Student: The target is prefoldin subunit alpha from Thermoprotei.

Its sequence is: MSEERSRRERLAAEYTALSQLVEEVRRRIELLNATLNEVASAKSALEELEIVEEGEELLVPIGAGVYVRTRISGKSEVLVTIGANILVEKSIEEARKYLDEREQKLRDLLQRHMSDYQSLVSRLGEIERELRSRSGG

The starting minibinder is: MSRRERRRRTKKALRILLRVLELLSGEDFAKAAILVLIGGNPDLEPRERRALQRAYDRNASRAGIIRVVERLIRA

Co-folded model of the target and the binder:
């Protein structure tokens, strides 16, 4: 009786801790996927920039479906943020390499987070089945 | 609740943290596991809470956090 109640209390506490951690992992996975989409979009934009002639019109989105008509003033370099609102000039090729490297790092991190997510969810399922079978009979 | 019962519950919580850390593949969520334990266990004694908080604040490695937890279980 006492050992059974103690075991149920341990399982319930583990379930609670795991559930909170799973939510954090899921949130980080969602952020990584969103960031990967941004990188993919940036890589596509760099490809388009390479073929656009200087002086050609470019529509720049500013959010909420609103676009600004602009013209390319130069296409040999782009500005890349390195944090703290600091911009660095890079050639298109340097920016592409930077984005490729960043993309690979993000995919590696995503893979690790997915592995952790899978392990934690698997353990939650085990605990849920154990607690459900004891209460449901 | 007796002091002996609180101590027993604290050790159970620490062992849960240890198991969770062992499920993780690396460093990415080790600190998050500390926060879950601190926030989810009202029976955690101030000494254990401070030790875990220090590990969190120092960005201790997963192995370092495991060593802290094991020390707290032995005490």
């Amino acid at each position: 009786m006492s050992e059974e109640r103690s075991r149920r209390e341990r399982l319930a506490a583990e379930y609670t801790a795991l559930s909170q951690l799973v939510e954090e992992v899921r949130r980080r996975i969602e952020l990584l996927n969103a960031t990967l989409n941004e990188v993919a979009s940036a890589k596509s934009a760099l490809e388009e920039l390479e073929i656009v002639e200087e002086g050609e019109e470019l529509l720049v989105p500013i959010g909420a479906g609103v676009y600004v008509r602009t013209r390319i003033s130069g296409k040999s370099e782009v500005l890349v943020t390195i944090g703290a609102n600091i911009l660095v000039e890079k050639s298109i090729e340097e920016a592409r390499k930077y984005l490729d490297e960043r993309e690979q790092k993000l995919r590696d991190l995503l893979q690790r987070h997915m592995s952790d997510y899978q392990s934690l969810v698997s353990r939650l399922g085990e605990i849920e089945r154990e607690l459900r079978s004891r209460s449901g009979g | 609740m007796s002091r002996r019962e609180r101590r027993r519950r604290t050790k159970k919580a620490l062992r849960i943290l240890l198991r969770v850390l062992e499920l993780l593949s690396g460093e990415d969520f080790a600190k998050a596991a500390i926060l879950v334990l601190i926030g989810g266990n009202p029976d955690l004694e101030p000494r254990e809470r401070r030790a875990l908080q220090r590990a969190y604040d120092r960005n201790a490695s997963r192995a370092g956090i495991i060593r802290v937890v094991e020390r707290l279980i032995r005490a």

Tutor: All structures and outcomes here are computed from models of the binding interface, not measured.

Student: The binder's L37, in helix 2, has no steady contact with the target. Is L37I deleterious to binding?

Tutor: No, it is predicted to be highly advantageous, and this design becomes the incumbent. I37 only grazes target A17, so the contacts don't explain a gain this large.

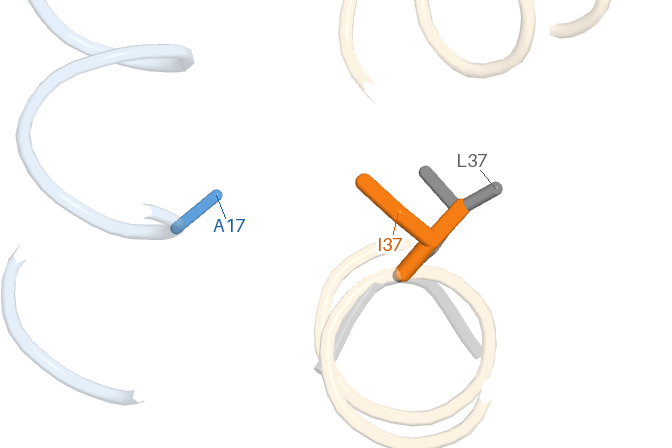
L37I beside target A17, with the old side chain gray, the new one orange and target residues blue. In every panel, a dashed line is a polar contact in that particular model; some don't hold up in repeat predictions, and the text doesn't count them.

Student: Binder K12, in helix 1, rests against target R10, and V36, in helix 2, against target A17 and Q20. Is K12D/V36S a poorer binder than the incumbent?

Tutor: No, it is modelled as equivalent, so the incumbent stays. D12 still meets R10, while S36 hydrogen-bonds to Q20 and the backbone of A17. Those bonds may offset the packing that binder L23 and L24 lose with target L120 and L21.

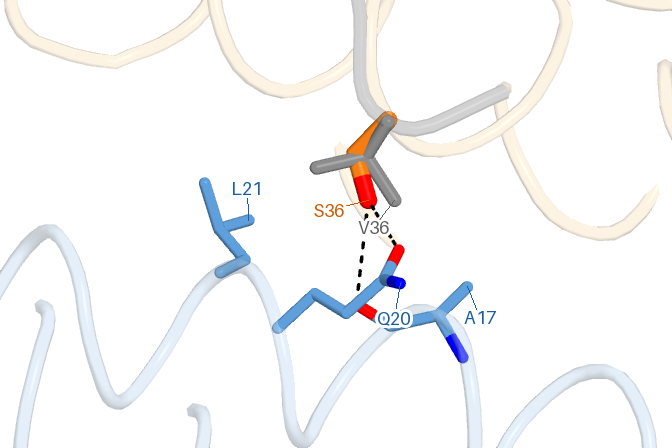
V36S with target A17, Q20 and L21.

Student: F29, in the binder's loop, lies against target E24, V25, R28, H113 and D116, and V36 against A17 and Q20. Quick check on F29Q/V36S: gain, loss, or wash?

Tutor: A large predicted loss, and the binder can't be placed reliably. Since V36S is tolerated alongside K12D, suspicion falls on removing the aromatic ring, though F29Q isn't tested alone.

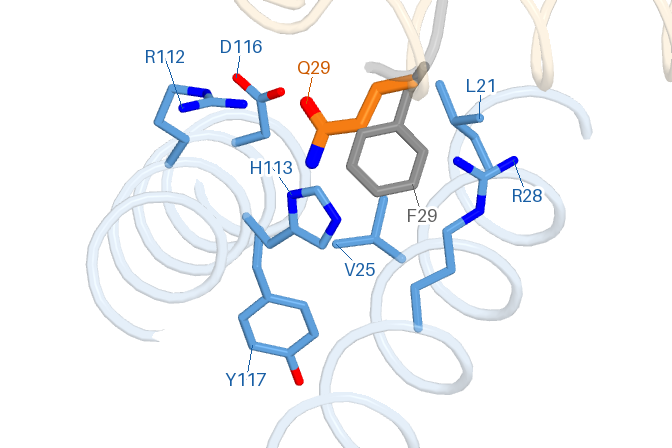
F29Q overlaid on the incumbent's pose, near target V25, R28, H113 and D116.

Student: Binder S25, also in the loop, hydrogen-bonds to target D116 through both backbone and side chain, and F29 touches D116 and its surroundings. Is S25R/F29S bad news for binding?

Tutor: Yes, very bad news in the prediction. R25 keeps only the backbone bond. S29 hydrogen-bonds to target H113 and D116, and binder G26 adds a backbone bond to D116, but binder D28 loses target R112 and H113, and L23 loses L120. New polar bonds seem a poor substitute for the ring's packing, although either replacement could contribute.

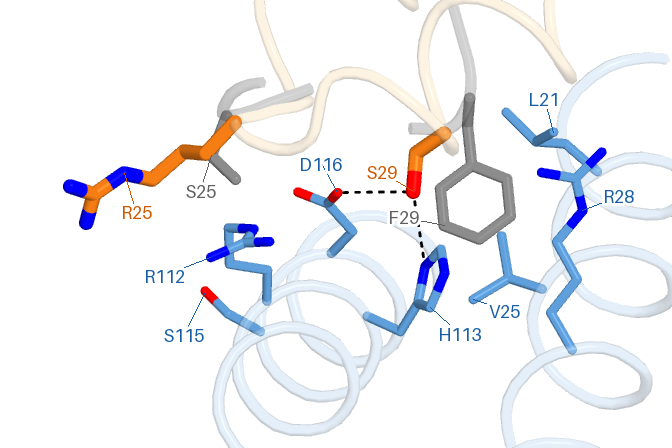
S25R/F29S with target residues including R112, H113, S115 and D116.

Student: Binder K12 leans on target R10. Does K12E strengthen the hold on the target?

Tutor: No, predicted binding stays roughly where it is. E12 packs against R10 without forming a salt bridge, despite the opposite charges. Elsewhere, binder I37 settles against target A17, while binder L24, F29 and V36 lose touch with L21, E24 and A17 respectively. Charge at position 12 appears to matter little.

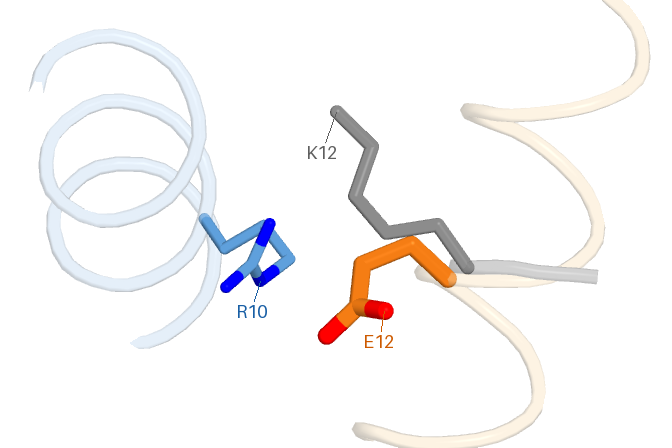
K12E beside target R10.

Student: The binder's loop residue D28 forms a salt bridge with target R112, touches H113, makes a backbone hydrogen bond to target R28 and sits near the like-charged D116. Is D28I deleterious?

Tutor: Yes, it is predicted to be severely deleterious. No trustworthy bound arrangement emerges. Isoleucine cannot pair with arginine's charge, so the loop probably loses an anchor.

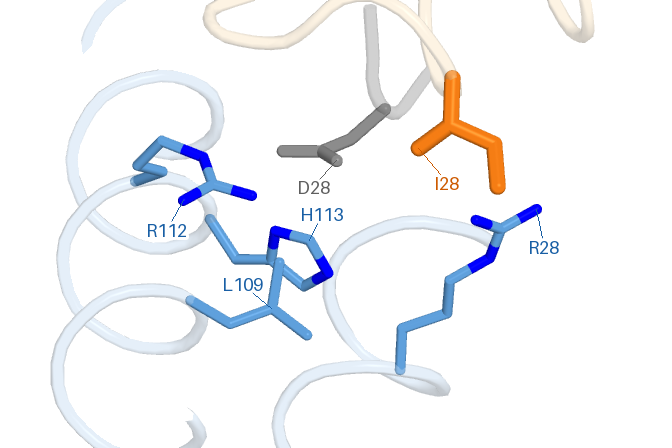
D28I overlaid on the incumbent's pose, with target R28, L109, R112 and H113.

Student: L24, in the binder's loop, nestles against target L21, D116 and L120, while D28 pairs with target R112. Is L24Y/D28E a poorer binder than the incumbent?

Tutor: Yes, a far poorer one by prediction, with no dependable pose to inspect. Tyrosine may be too bulky for the leucine's space, or glutamate too long for the salt bridge. This design cannot separate the two.

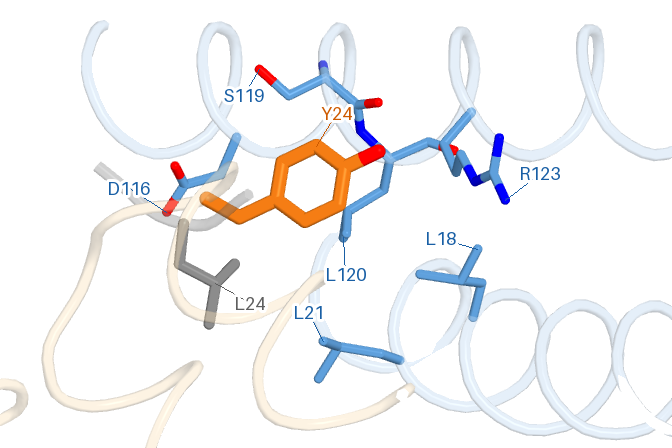
L24Y overlaid on the incumbent's pose, near target L18, L21, D116 and L120.

Student: Binder K12 touches target R10, and L35, in helix 2, has no steady partner. K12E/L35R: gain, loss, or wash?

Tutor: A predicted gain, making L37I/K12E/L35R the incumbent. E12 still rests on R10, and R35 forms a salt bridge with target E24. Because K12E alone is neutral, the benefit probably comes from the long, positive arginine reaching an acid that leucine cannot use.

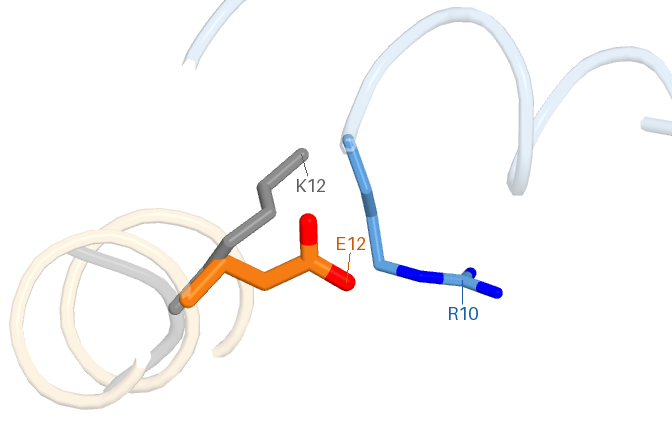
K12E next to target R10.

Student: Binder L24 still sits against target L21, D116 and L120. Is L24K bad news?

Tutor: Yes, very bad news for modelled binding. The binder adopts a different pose, where K24 has no steady target contact. Burying a charge between the target's leucines is probably too costly, even with D116 nearby.

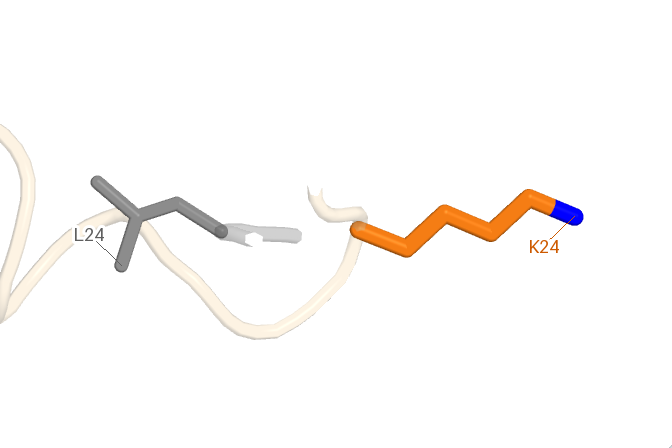
L24K with the incumbent overlaid on the new pose, where no target residue is close enough to draw.

Student: In this incumbent, F29 contacts target V25, R28, H113 and D116. Does F29N strengthen the hold?

Tutor: No, predicted binding gets much weaker. N29 and the binder's G26 backbone hydrogen-bond to D116, but binder D28 parts from target R112 and H113, and L23 from L120. Binder R35 also comes near the like-charged target R28. The ring seems to position its neighbours as well as supply its own packing.

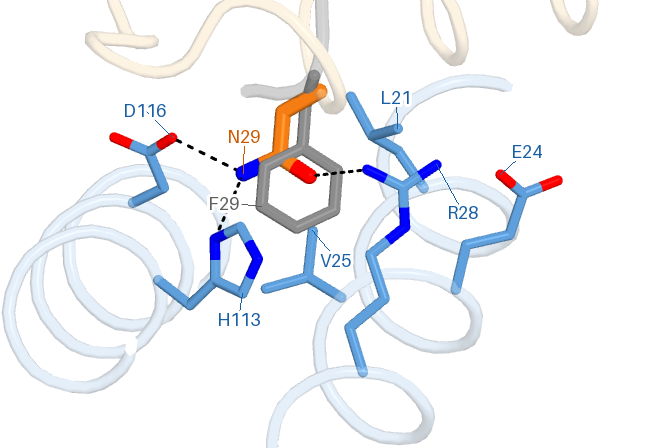
F29N among target residues including V25, R28, H113 and D116.

Student: Is F29S, taking the same ring away from the same target patch, deleterious?

Tutor: Yes, it is computed to be deleterious, though less drastically. S29 touches and hydrogen-bonds to target D116, binder G26 bonds there too, and binder V36 gains target L21. Yet D28 and L23 lose the same partners as with asparagine, again suggesting that the ring supports the loop. The contacts don't clearly explain why serine costs less.

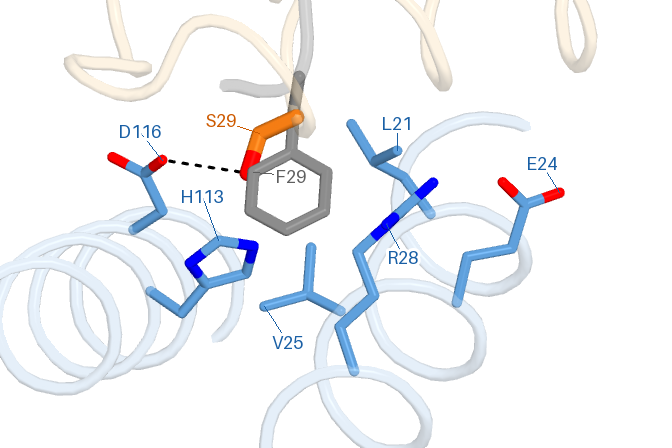
F29S among target residues including L21, V25, H113 and D116.

Student: Binder D28 bridges to target R112 and touches H113, close to D116. Is D28E alone a poorer binder than the incumbent?

Tutor: No, it is predicted to be equivalent and isn't carried forward. E28 keeps those contacts and reaches target L109, while binder F29 loses D116. Either acid apparently serves, which makes L24Y the likelier cause of the L24Y/D28E loss.

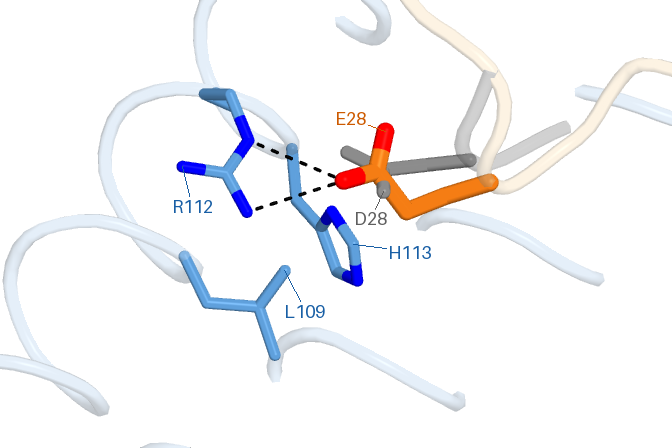
D28E with target L109, R112 and H113.

Student: R19, in the binder's helix 1, packs and forms a salt bridge with target E14, but lies near the positive R123. Is R19K a gain, a loss, or a wash?

Tutor: A wash in the prediction. K19 loses E14 and remains near R123, so that salt bridge appears to contribute little overall.

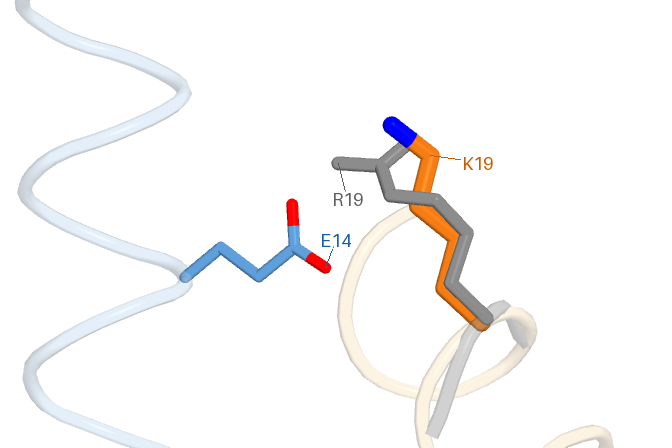
R19K beside target E14.

Student: Back at binder D28, with its target partners R112 and H113, is D28Q bad news?

Tutor: Yes, predicted binding suffers greatly, and the binder's placement becomes uncertain. Glutamine is about the size of the tolerated glutamate but uncharged. Together with D28I, this points to negative charge as the requirement.

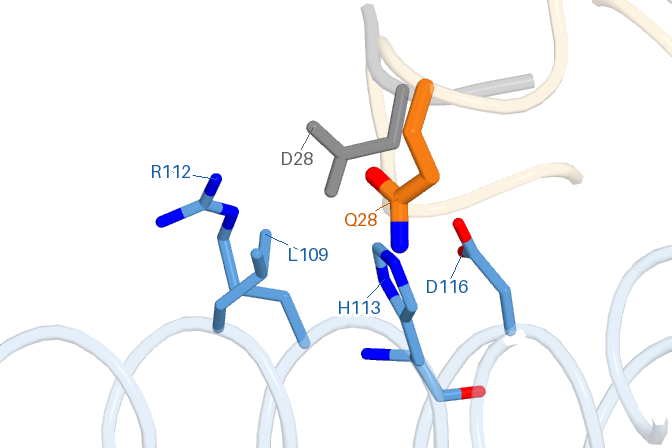
D28Q overlaid on the incumbent's pose, with target L109, R112, H113 and D116.

Student: Binder R8, in helix 1, has a salt bridge with target E9. Does R8N strengthen the hold?

Tutor: No, modelled binding is about unchanged. N8 has no steady target contact, suggesting that this bridge at the end of the interface is dispensable.

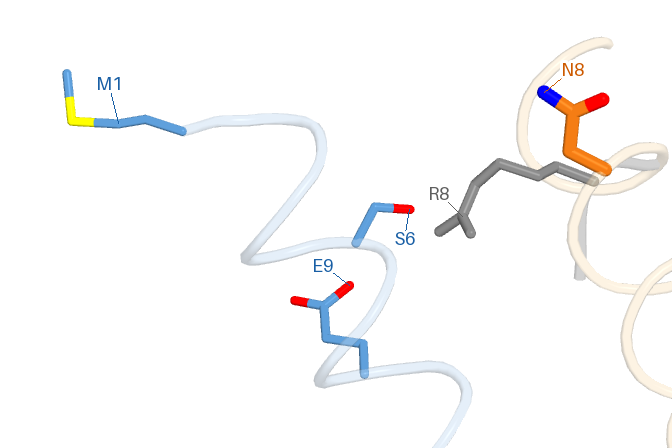
R8N with target M1, S6 and E9.

Student: Binder S25 holds target D116 by backbone and side-chain hydrogen bonds. Is S25R alone deleterious?

Tutor: No, it is predicted to be neutral, and the incumbent stands. R25 keeps the backbone bond and hydrogen-bonds to target S115, while binder L23 gains a backbone bond to target S119. These may compensate for the lost hydroxyl. F29S therefore looks like the main liability in S25R/F29S, though that pair belongs to an earlier incumbent.

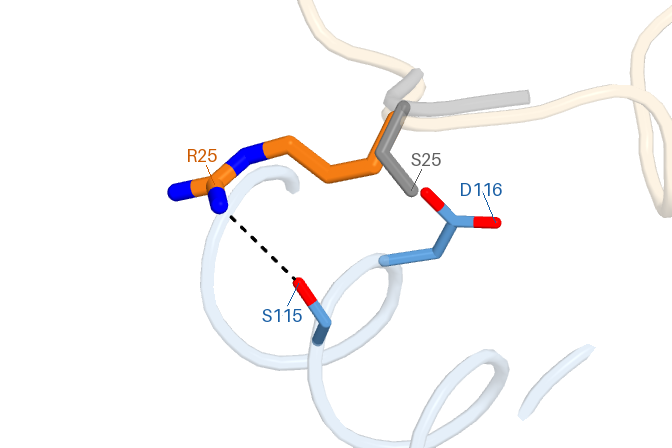
S25R with target S115 and D116.

Student: On the binder's helix 1, E12 touches target R10 and V20 touches target L18. Is E12R/V20R a poorer binder than the incumbent?

Tutor: Yes, it is modelled as far poorer. The pose changes, leaving R12 without a steady partner and R20 in a salt bridge with target E24. Position 12 accepts lysine and both acids, so the likelier trouble is a long, charged side chain facing the hydrophobic L18, although V20R isn't isolated.

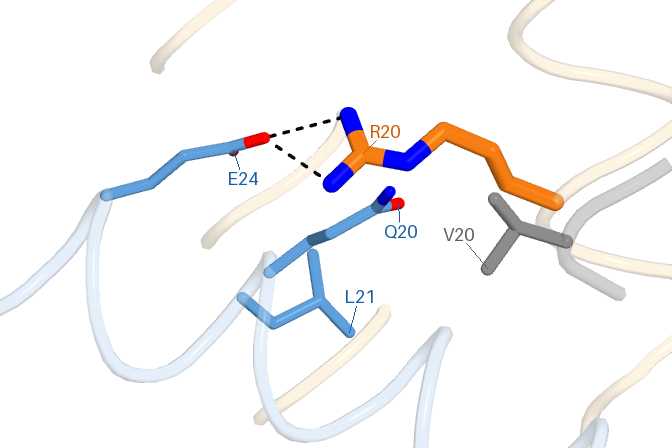
V20R with target Q20, L21 and E24, the incumbent overlaid on the new pose.

Student: And V20T, at that same contact with target L18: gain, loss, or wash?

Tutor: A predicted wash. T20 still lies against L18. Threonine has nearly valine's branched shape, which probably preserves the fit despite the hydroxyl.

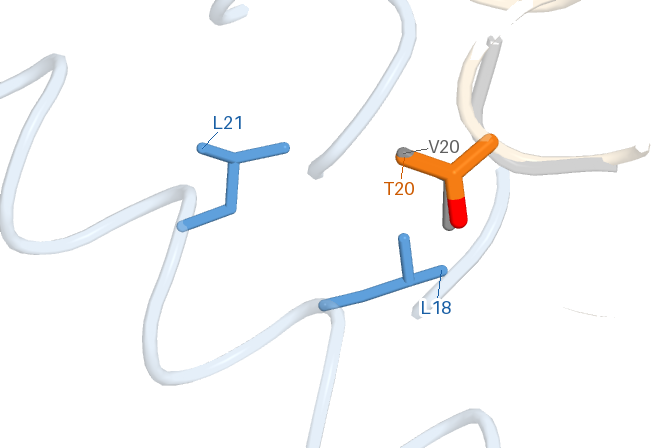
V20T with target L18 and L21.

Student: In the binder's helix 2, A33 just brushes target L21, and V36 rests on target A17 and Q20. Is A33M/V36Q bad news?

Tutor: Yes, very bad news for predicted binding, and no reliable complex emerges. Both side chains grow, so they may crowd the target helix, but neither can be blamed individually.

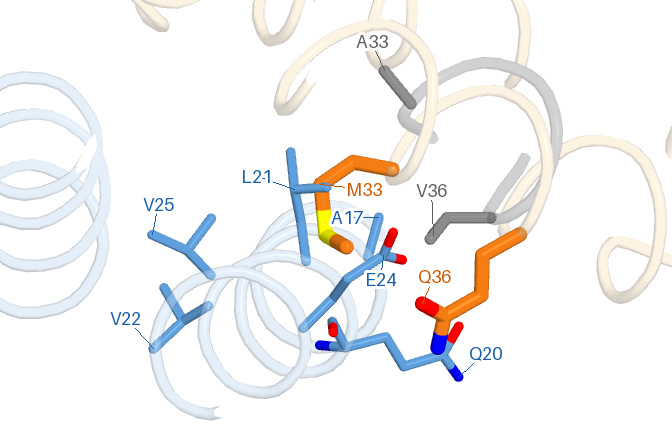
A33M/V36Q overlaid on the incumbent's pose, near target A17, Q20, L21 and V25.

Student: Which design is best overall, and what does this target want from a binder?

Tutor: The best is L37I/K12E/L35R, predicted to bind far better than the start, with a confidently modelled interface.

Its sequence is: MSRRERRRRTKEALRILLRVLELLSGEDFAKAAIRVIIGGNPDLEPRERRALQRAYDRNASRAGIIRVVERLIRA

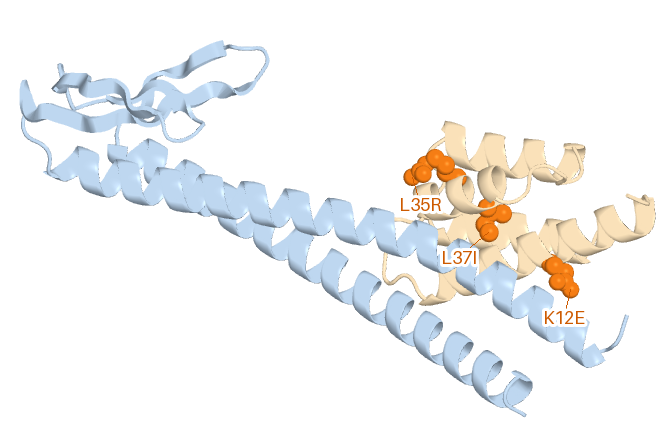
The whole final complex, with the target pale blue, the binder pale orange and side chains that differ from the start as orange spheres.

Tutor: The predictions put much of the weight on the binder's loop. They favor leucine at 24 against target L21 and L120, an acid at 28 to pair with target R112, and phenylalanine at 29 across target V25, R28, H113 and D116. On helix 2 they favor isoleucine at 37, for reasons the contacts leave open, and apparently arginine at 35 to reach target E24. On helix 1, a compact valine or threonine at 20 suits target L18.

Binder positions 8, 12, 19 and 25 are more forgiving, each accepting a single replacement with little predicted effect. The predictions argue against lysine at 24, an uncharged residue at 28 and a small polar residue at 29, even one that adds hydrogen bonds. Less certainly, because the evidence comes from paired replacements, they also disfavor tyrosine at 24, arginine at 20, and enlarging 33 and 36 together.